Scientist: The target is a putative pterin-4-alpha-carbinolamine dehydratase from Microlunatus, with this sequence: MPRLLTSEDVAVQLRDLPGWAYADDRLVREVQLATFAAALDLVVAVGGEAEEMNHHPDVDLRYDRVRFALWTHVAGGVTQYDVELAHRISALLP

The starting design is a 64-residue minibinder: MNEDDEEGGFRVRLDIPEGPFDEKEITEIFKEFIKKYPKLRRLLKRLYKQFLELREEYRKRKKQ

A model of the two together, with the target as the first chain:
Amino acid sequence: MPRLLTSEDVAVQLRDLPGWAYADDRLVREVQLATFAAALDLVVAVGGEAEEMNHHPDVDLRYDRVRFALWTHVAGGVTQYDVELAHRISALLP
Amino acid sequence: MNEDDEEGGFRVRLDIPEGPFDEKEITEIFKEFIKKYPKLRRLLKRLYKQFLELREEYRKRKKQ
């Protein structure tokens, strides 16, 4: 069972996650792509990372915008799994 | 609830703003993605179903 990170722990992790924010016990990021196909391609790529980790984000796909919200439901907040997924998502961004 | 179950645990919500969009183009994009990514077929089909629901809702608003 993954350990719930404190707000202090998250603040440390956010130093290496530009563009991500901590809100409502979640790591959040929104990105805008050039087209719907590019946004869908990003969602699919993130889906691949989530499947590999067996850890999945909340995703709002709004035509050419994608908003990610990362948390571990069983822990009730942010864990190291969410931090790792945020790094993988960042690596997929253009 | 387990965030790790099947593609259904990958909580993706589709929303398309009201306005002109090319329904045929979006449909073809989904078809291409389903062929290209067979392991994500359930996710892609679920998103396509959401698109169809949004399209139907949009049509109902036009008739009001």

Where does it sit?

Colleague: Its strand pairs with the target strand around V59 and L61, while its helices cover a target helix bearing F36, L40 and V44. All structures and outcomes here are computed predictions, plausible but untested by measurement.

Scientist: Binder L14, in the strand, rests against target L61. Does L14W gain or lose affinity compared with the start?

Colleague: It is predicted to lose affinity. Tryptophan reaches target F36 as well as L61, but binder V12 and L44 lose contact with target V43 and L40, respectively. The bulky ring probably disturbs neighbouring packing. The start remains the working design.

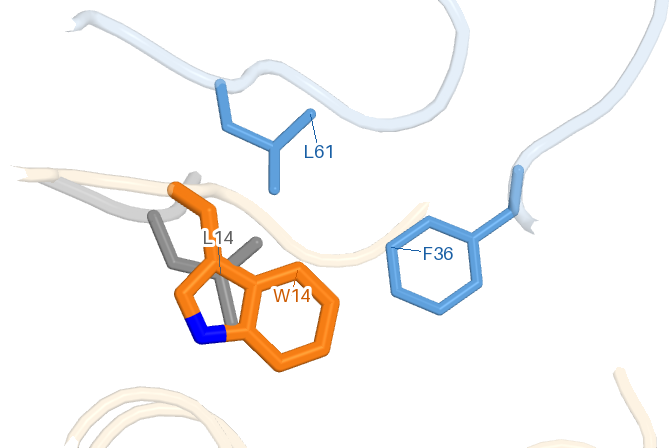
L14W beside target F36 and L61, with the old side chain gray, the new one orange and target residues blue. Dashes in these pictures mark polar contacts in a single prediction; the text counts only contacts that most of the models share.

Scientist: Binder F30, in the first helix, lies against target F36 and L40. How does F30E look for binding?

Colleague: Very poor; predicted binding deteriorates sharply, and no reliable bound arrangement emerges. Burying a carboxylate against this hydrophobic patch is probably too costly.

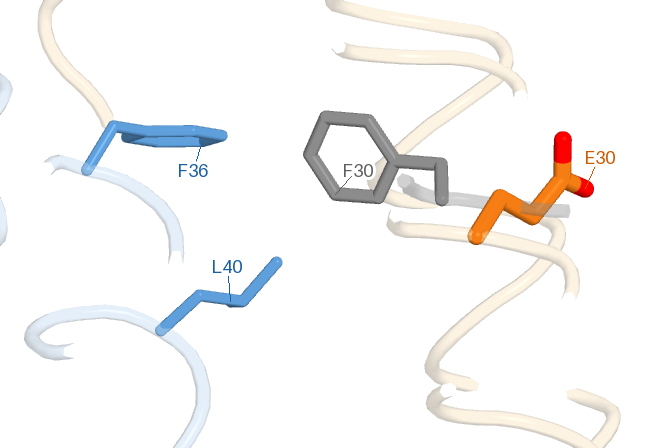
F30E with target F36 and L40.

Scientist: Binder V12 touches target V43 and V59. Binder R13 makes backbone hydrogen bonds with target V59 and L61, and a salt bridge with D60. How does V12L+R13Q bind?

Colleague: Far more weakly than the working design, in the prediction, with no dependable placement. Leucine may crowd the strand, and glutamine lacks the charge for a salt bridge, but their effects cannot be separated.

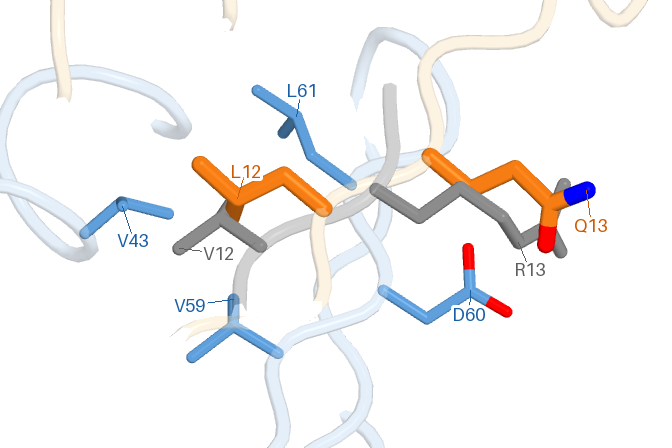
V12L+R13Q with target V43, V59, D60 and L61.

Scientist: In the binder's loops, F10 contacts target V43, V46, G47, H56, P57 and V59, and binder L40 touches target V44. Does F10M+L40R gain or lose affinity?

Colleague: It gains a great deal of predicted affinity and becomes the working design. Methionine keeps those contacts except target V43, while arginine still touches target V44 and forms a salt bridge with E51. Binder R11 adds a backbone hydrogen bond to target P57, and binder F33 trades target V44 for A37. Flexible methionine may let the strand settle, and the charge pair may help, but neither substitution is tested alone.

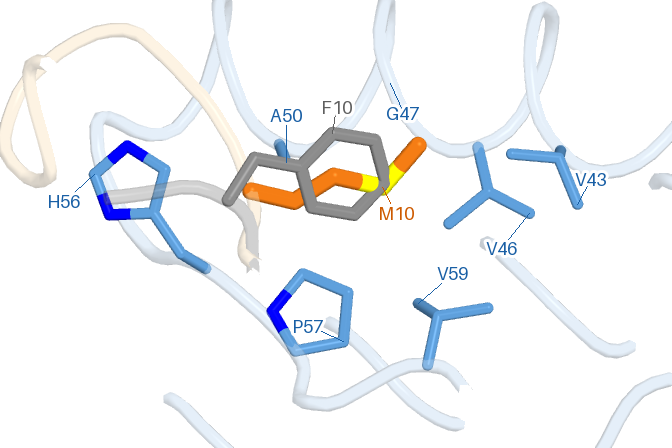
F10M amid target residues including V46, G47, H56, P57 and V59.

Scientist: Binder L44, in the second helix, now touches target L40 and V44. How does L44M look?

Colleague: Unremarkable, with predicted binding about unchanged. Methionine keeps only target L40, and binder K36 gains a salt bridge with target D41. Another hydrophobic side chain seems acceptable, but leucine stays.

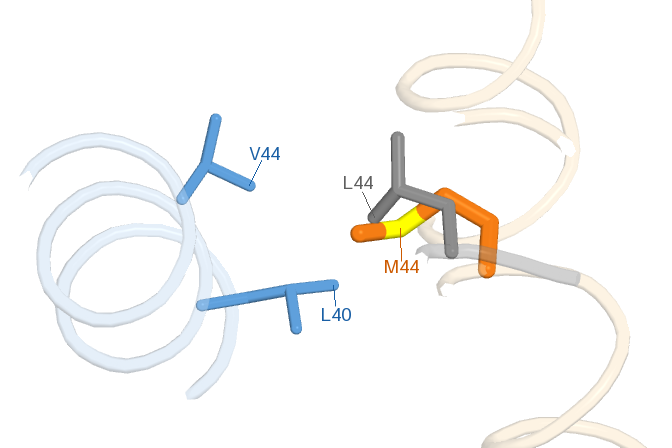
L44M with target L40 and V44.

Scientist: Returning to binder V12, against target V43 and V59, how does V12F bind?

Colleague: It is expected to bind more weakly than the working design. Phenylalanine retains target V59 but loses V43, although binder R11 gains packing against target D58. Together with the earlier leucine-containing mutant, this suggests limited room here.

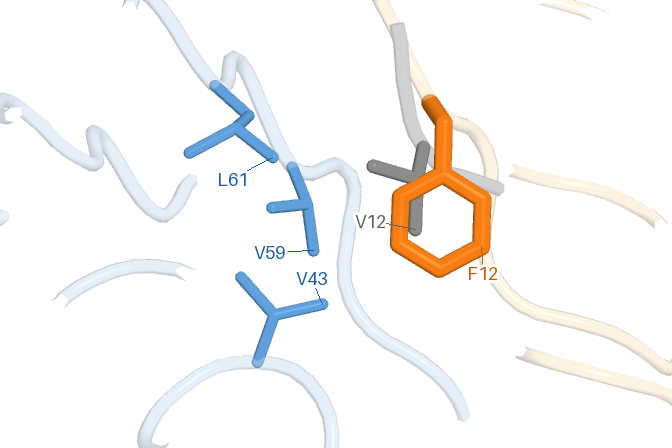
V12F with target V43, V59 and L61.

Scientist: Binder R13 pairs with the target backbone at V59 and L61 and bridges to D60. Binder D15 bonds to the backbone of target L61 and touches R62. Does R13P+D15I gain or lose affinity?

Colleague: It loses predicted affinity heavily. Isoleucine preserves the aspartate's contacts, but proline hardly engages the target strand. Binder R11 also loses its bond to target P57, and binder V12 leaves target V43. Proline has no backbone amide hydrogen to donate, so disrupted strand pairing is a likely cause, though D15I may contribute.

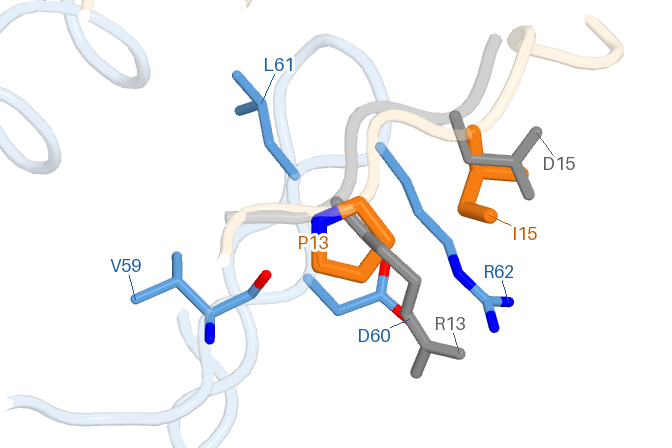
R13P+D15I with target V59, D60, L61 and R62.

Scientist: Binder P20 sits in a loop without lasting target contact. How does P20T look for binding?

Colleague: Promising: predicted binding improves, and this mutant becomes the working design. Threonine only grazes target Y63, while binder P17 shifts from target Y63 to R62. These contacts don't readily explain the gain; removing proline may let the loop relax.

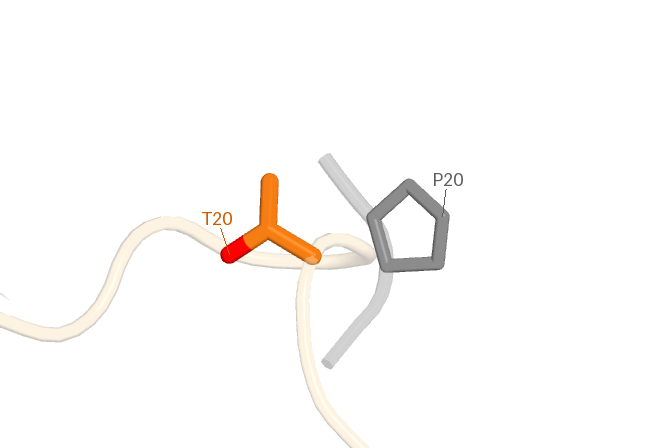
P20T, with no target residue near enough to draw.

Scientist: Binder D15 now makes backbone bonds with target L61 and Y63. Binder F33, in the first helix, contacts target A37, L40 and D41. How does D15M+F33W bind?

Colleague: More weakly than the working design, as modelled. Methionine keeps the bond to target L61 and touches R62, but loses the Y63 bond. Tryptophan keeps the ring's contacts and hydrogen-bonds to target D41. Reduced strand pairing or extra ring bulk might outweigh that new bond.

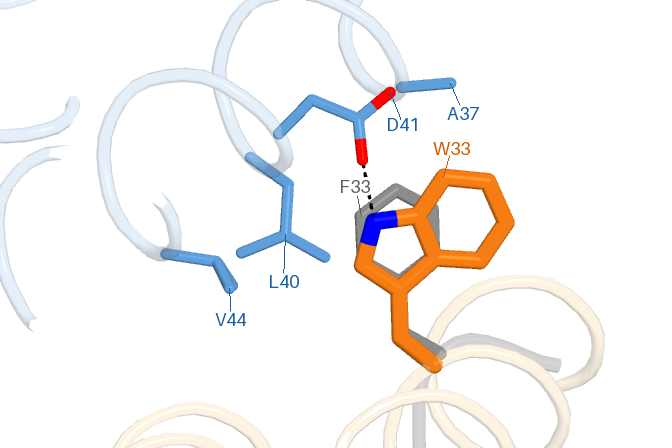
F33W, from D15M+F33W, with target A37, L40, D41 and V44.

Scientist: Binder R13 currently has just its backbone bonds to target V59 and L61. With that same ring substitution, does R13L+F33W gain or lose affinity?

Colleague: It loses predicted affinity. Leucine keeps the backbone bonds, tryptophan again bonds to target D41, and binder F21 reaches target Y63. However, binder R11 loses its bond to target P57 and its salt bridge with D58, and binder D15 loses its bond to target Y63. Tryptophan is a suspect in both mutants, but never appears alone.

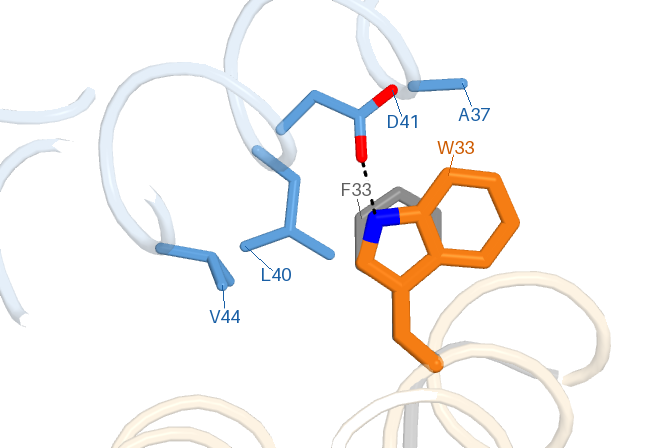
F33W, from R13L+F33W, with target A37, L40, D41 and V44.

Scientist: Binder I26, in the first helix, touches target F36 and Y63, while binder L44 touches target L40 and V44. How does I26V+L44I look?

Colleague: Much the same in predicted binding, so it isn't carried forward. Valine keeps target F36, and isoleucine keeps target V44. Binder L47 reaches target L61, perhaps offsetting losses that also include binder V12, D15 and P17 contacts with target V43, Y63 and R62, respectively.

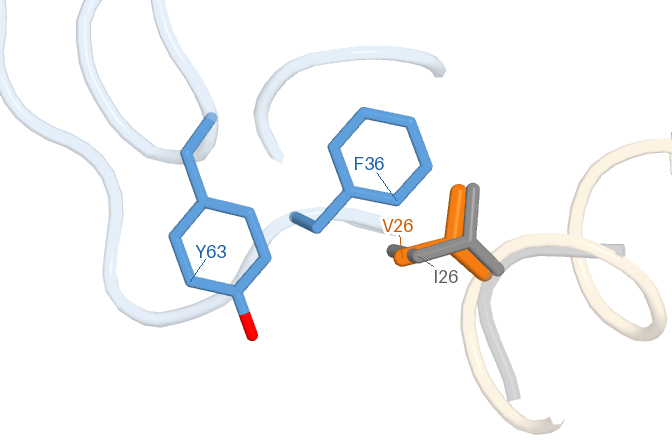
I26V with target F36 and Y63.

Scientist: And how does L44V bind, shortening the binder side chain that meets target L40 and V44?

Colleague: About as the working design does, by prediction, so leucine stays. Valine merely brushes target V44, suggesting that close packing from this position contributes little.

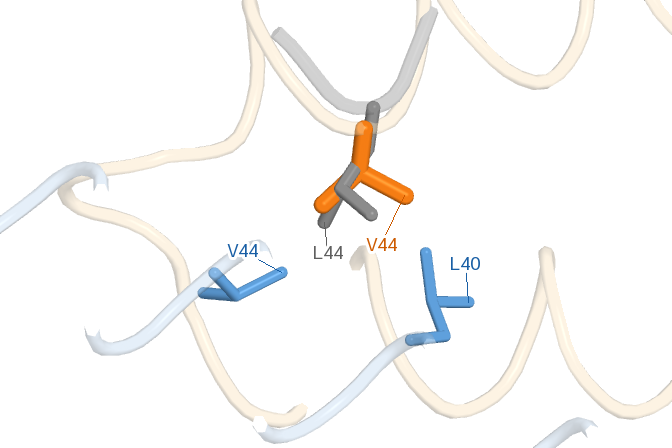
L44V with target L40 and V44.

Scientist: Binder L14 rests on target L61, and binder L43, in the second helix, skims target V43. Does L14V+L43R gain or lose affinity?

Colleague: It loses computed affinity. Valine scarcely reaches target L61. Binder R43, R13 and K36 gain salt bridges with target E51, D60 and D41, respectively, but the backbone bonds to target P57 and Y63 disappear, as does binder R40's contact with target V44. The charge pairs apparently cannot make up for looser packing and pairing, though either substitution could be responsible.

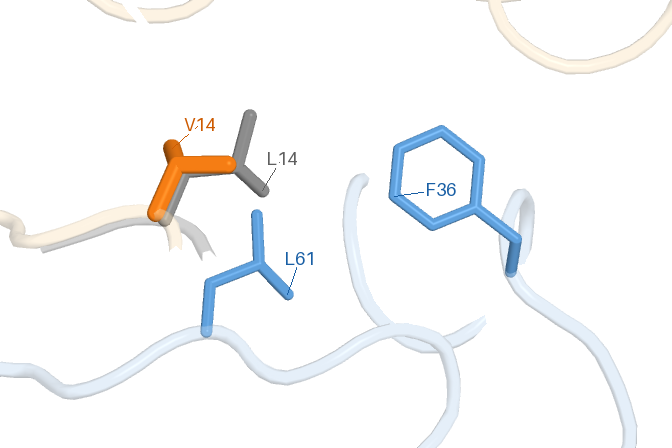
L14V with target F36 and L61.

Scientist: Binder M10 now lies against target G47, H56, P57 and V59. How does M10I look?

Colleague: Neutral, with modelled binding essentially unchanged, so methionine stays. Isoleucine trades target H56 for V46, and binder V12 loses target V43. A similarly sized hydrophobic residue probably fills the space about equally well.

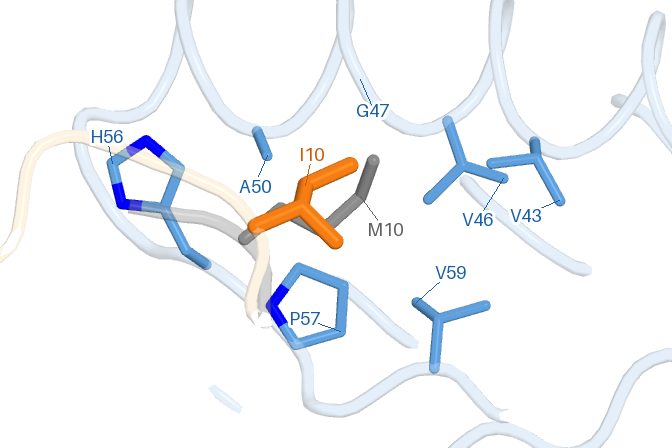
M10I amid target residues including V46, G47, H56, P57 and V59.

Scientist: Binder F33 covers target A37, L40 and D41, and binder R40 touches target V44. How does F33V+R40V bind?

Colleague: It is predicted to bind far more weakly than the working design. Binder V33 retains only target L40, binder V40 still touches target V44, and binder Y37 loses its hydrogen bond to target D41. Removing the ring may leave a gap, and losing arginine's charge may also matter.

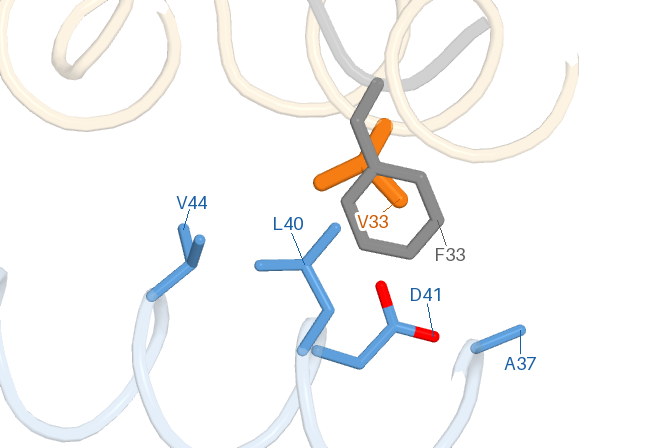
F33V with target A37, L40, D41 and V44.

Scientist: Does F33H, changing only that binder ring over target A37, L40 and D41, gain or lose affinity?

Colleague: Neither; predicted affinity is conserved, and phenylalanine stays. Histidine keeps those contacts and hydrogen-bonds to target D41, while binder R13 regains its salt bridge with target D60. A modest flat ring seems sufficient, with no evident net benefit from the added bonds.

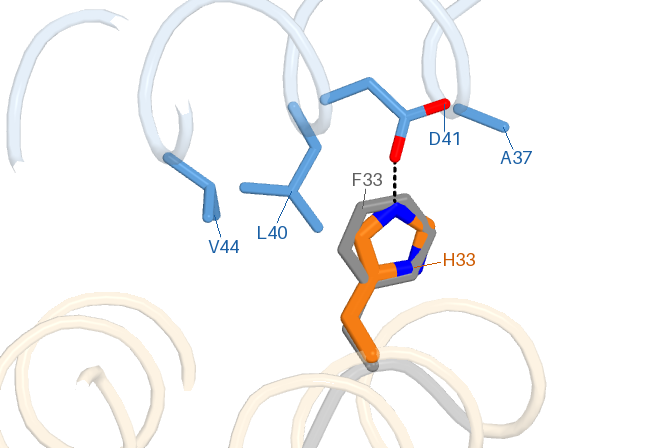
F33H with target A37, L40, D41 and V44.

Scientist: Binder I34, in the first helix, has no persistent target contact. How does I34M look?

Colleague: Unremarkable, with expected binding unchanged, so it isn't kept. Methionine doesn't engage the target either, probably because this position lies outside the interface.

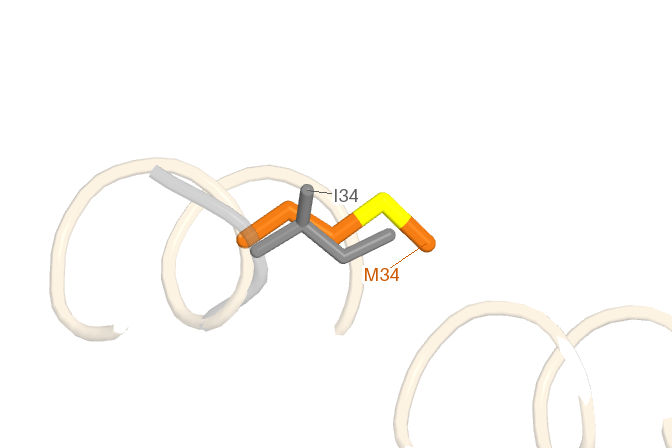
I34M, with no target residue near enough to draw.

Scientist: Which design comes out best overall?

Colleague: F10M+L40R+P20T, which has a confidently modelled interface and is predicted to bind far better than the start: MNEDDEEGGMRVRLDIPEGTFDEKEITEIFKEFIKKYPKRRRLLKRLYKQFLELREEYRKRKKQ

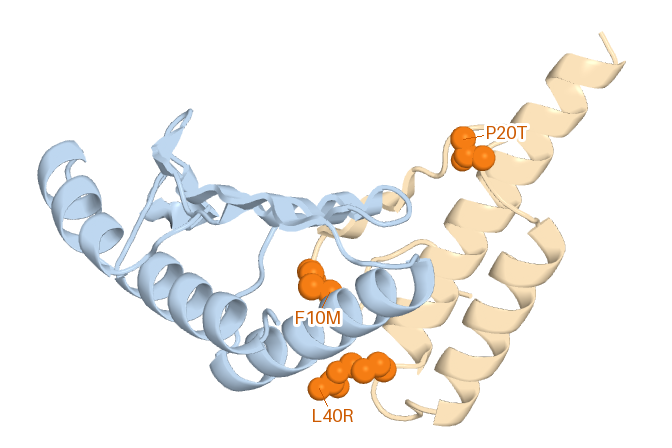
The whole final complex, with the target pale blue, the binder pale orange and side chains differing from the start as orange spheres.

Scientist: So what does this target want from a binder?

Colleague: The predictions favor a paired strand beside hydrophobic helix packing. Binder R11, R13 and D15 supply backbone bonds along target P57 to Y63, with binder R11 also bridging to target D58. Between them, size seems important: valine suits binder position 12 and leucine suits 14.

Binder I16, I26, I29 and F30 surround target F36. The predictions favor a hydrophobic residue at binder position 30 and a modest ring, phenylalanine or histidine, at 33, near the hydrogen bond from binder Y37 to target D41. In the binder's loops, they favor methionine or isoleucine at 10 together with arginine at 40, plus threonine at 20, although that arginine's salt bridge is absent from the final model. Binder position 44 tolerates several hydrophobic residues.

They argue against a negative charge at binder position 30 and bulky aromatics at 12 or 14. Less certainly, because the evidence comes from paired substitutions, they also disfavor proline within the strand and tryptophan or valine at 33.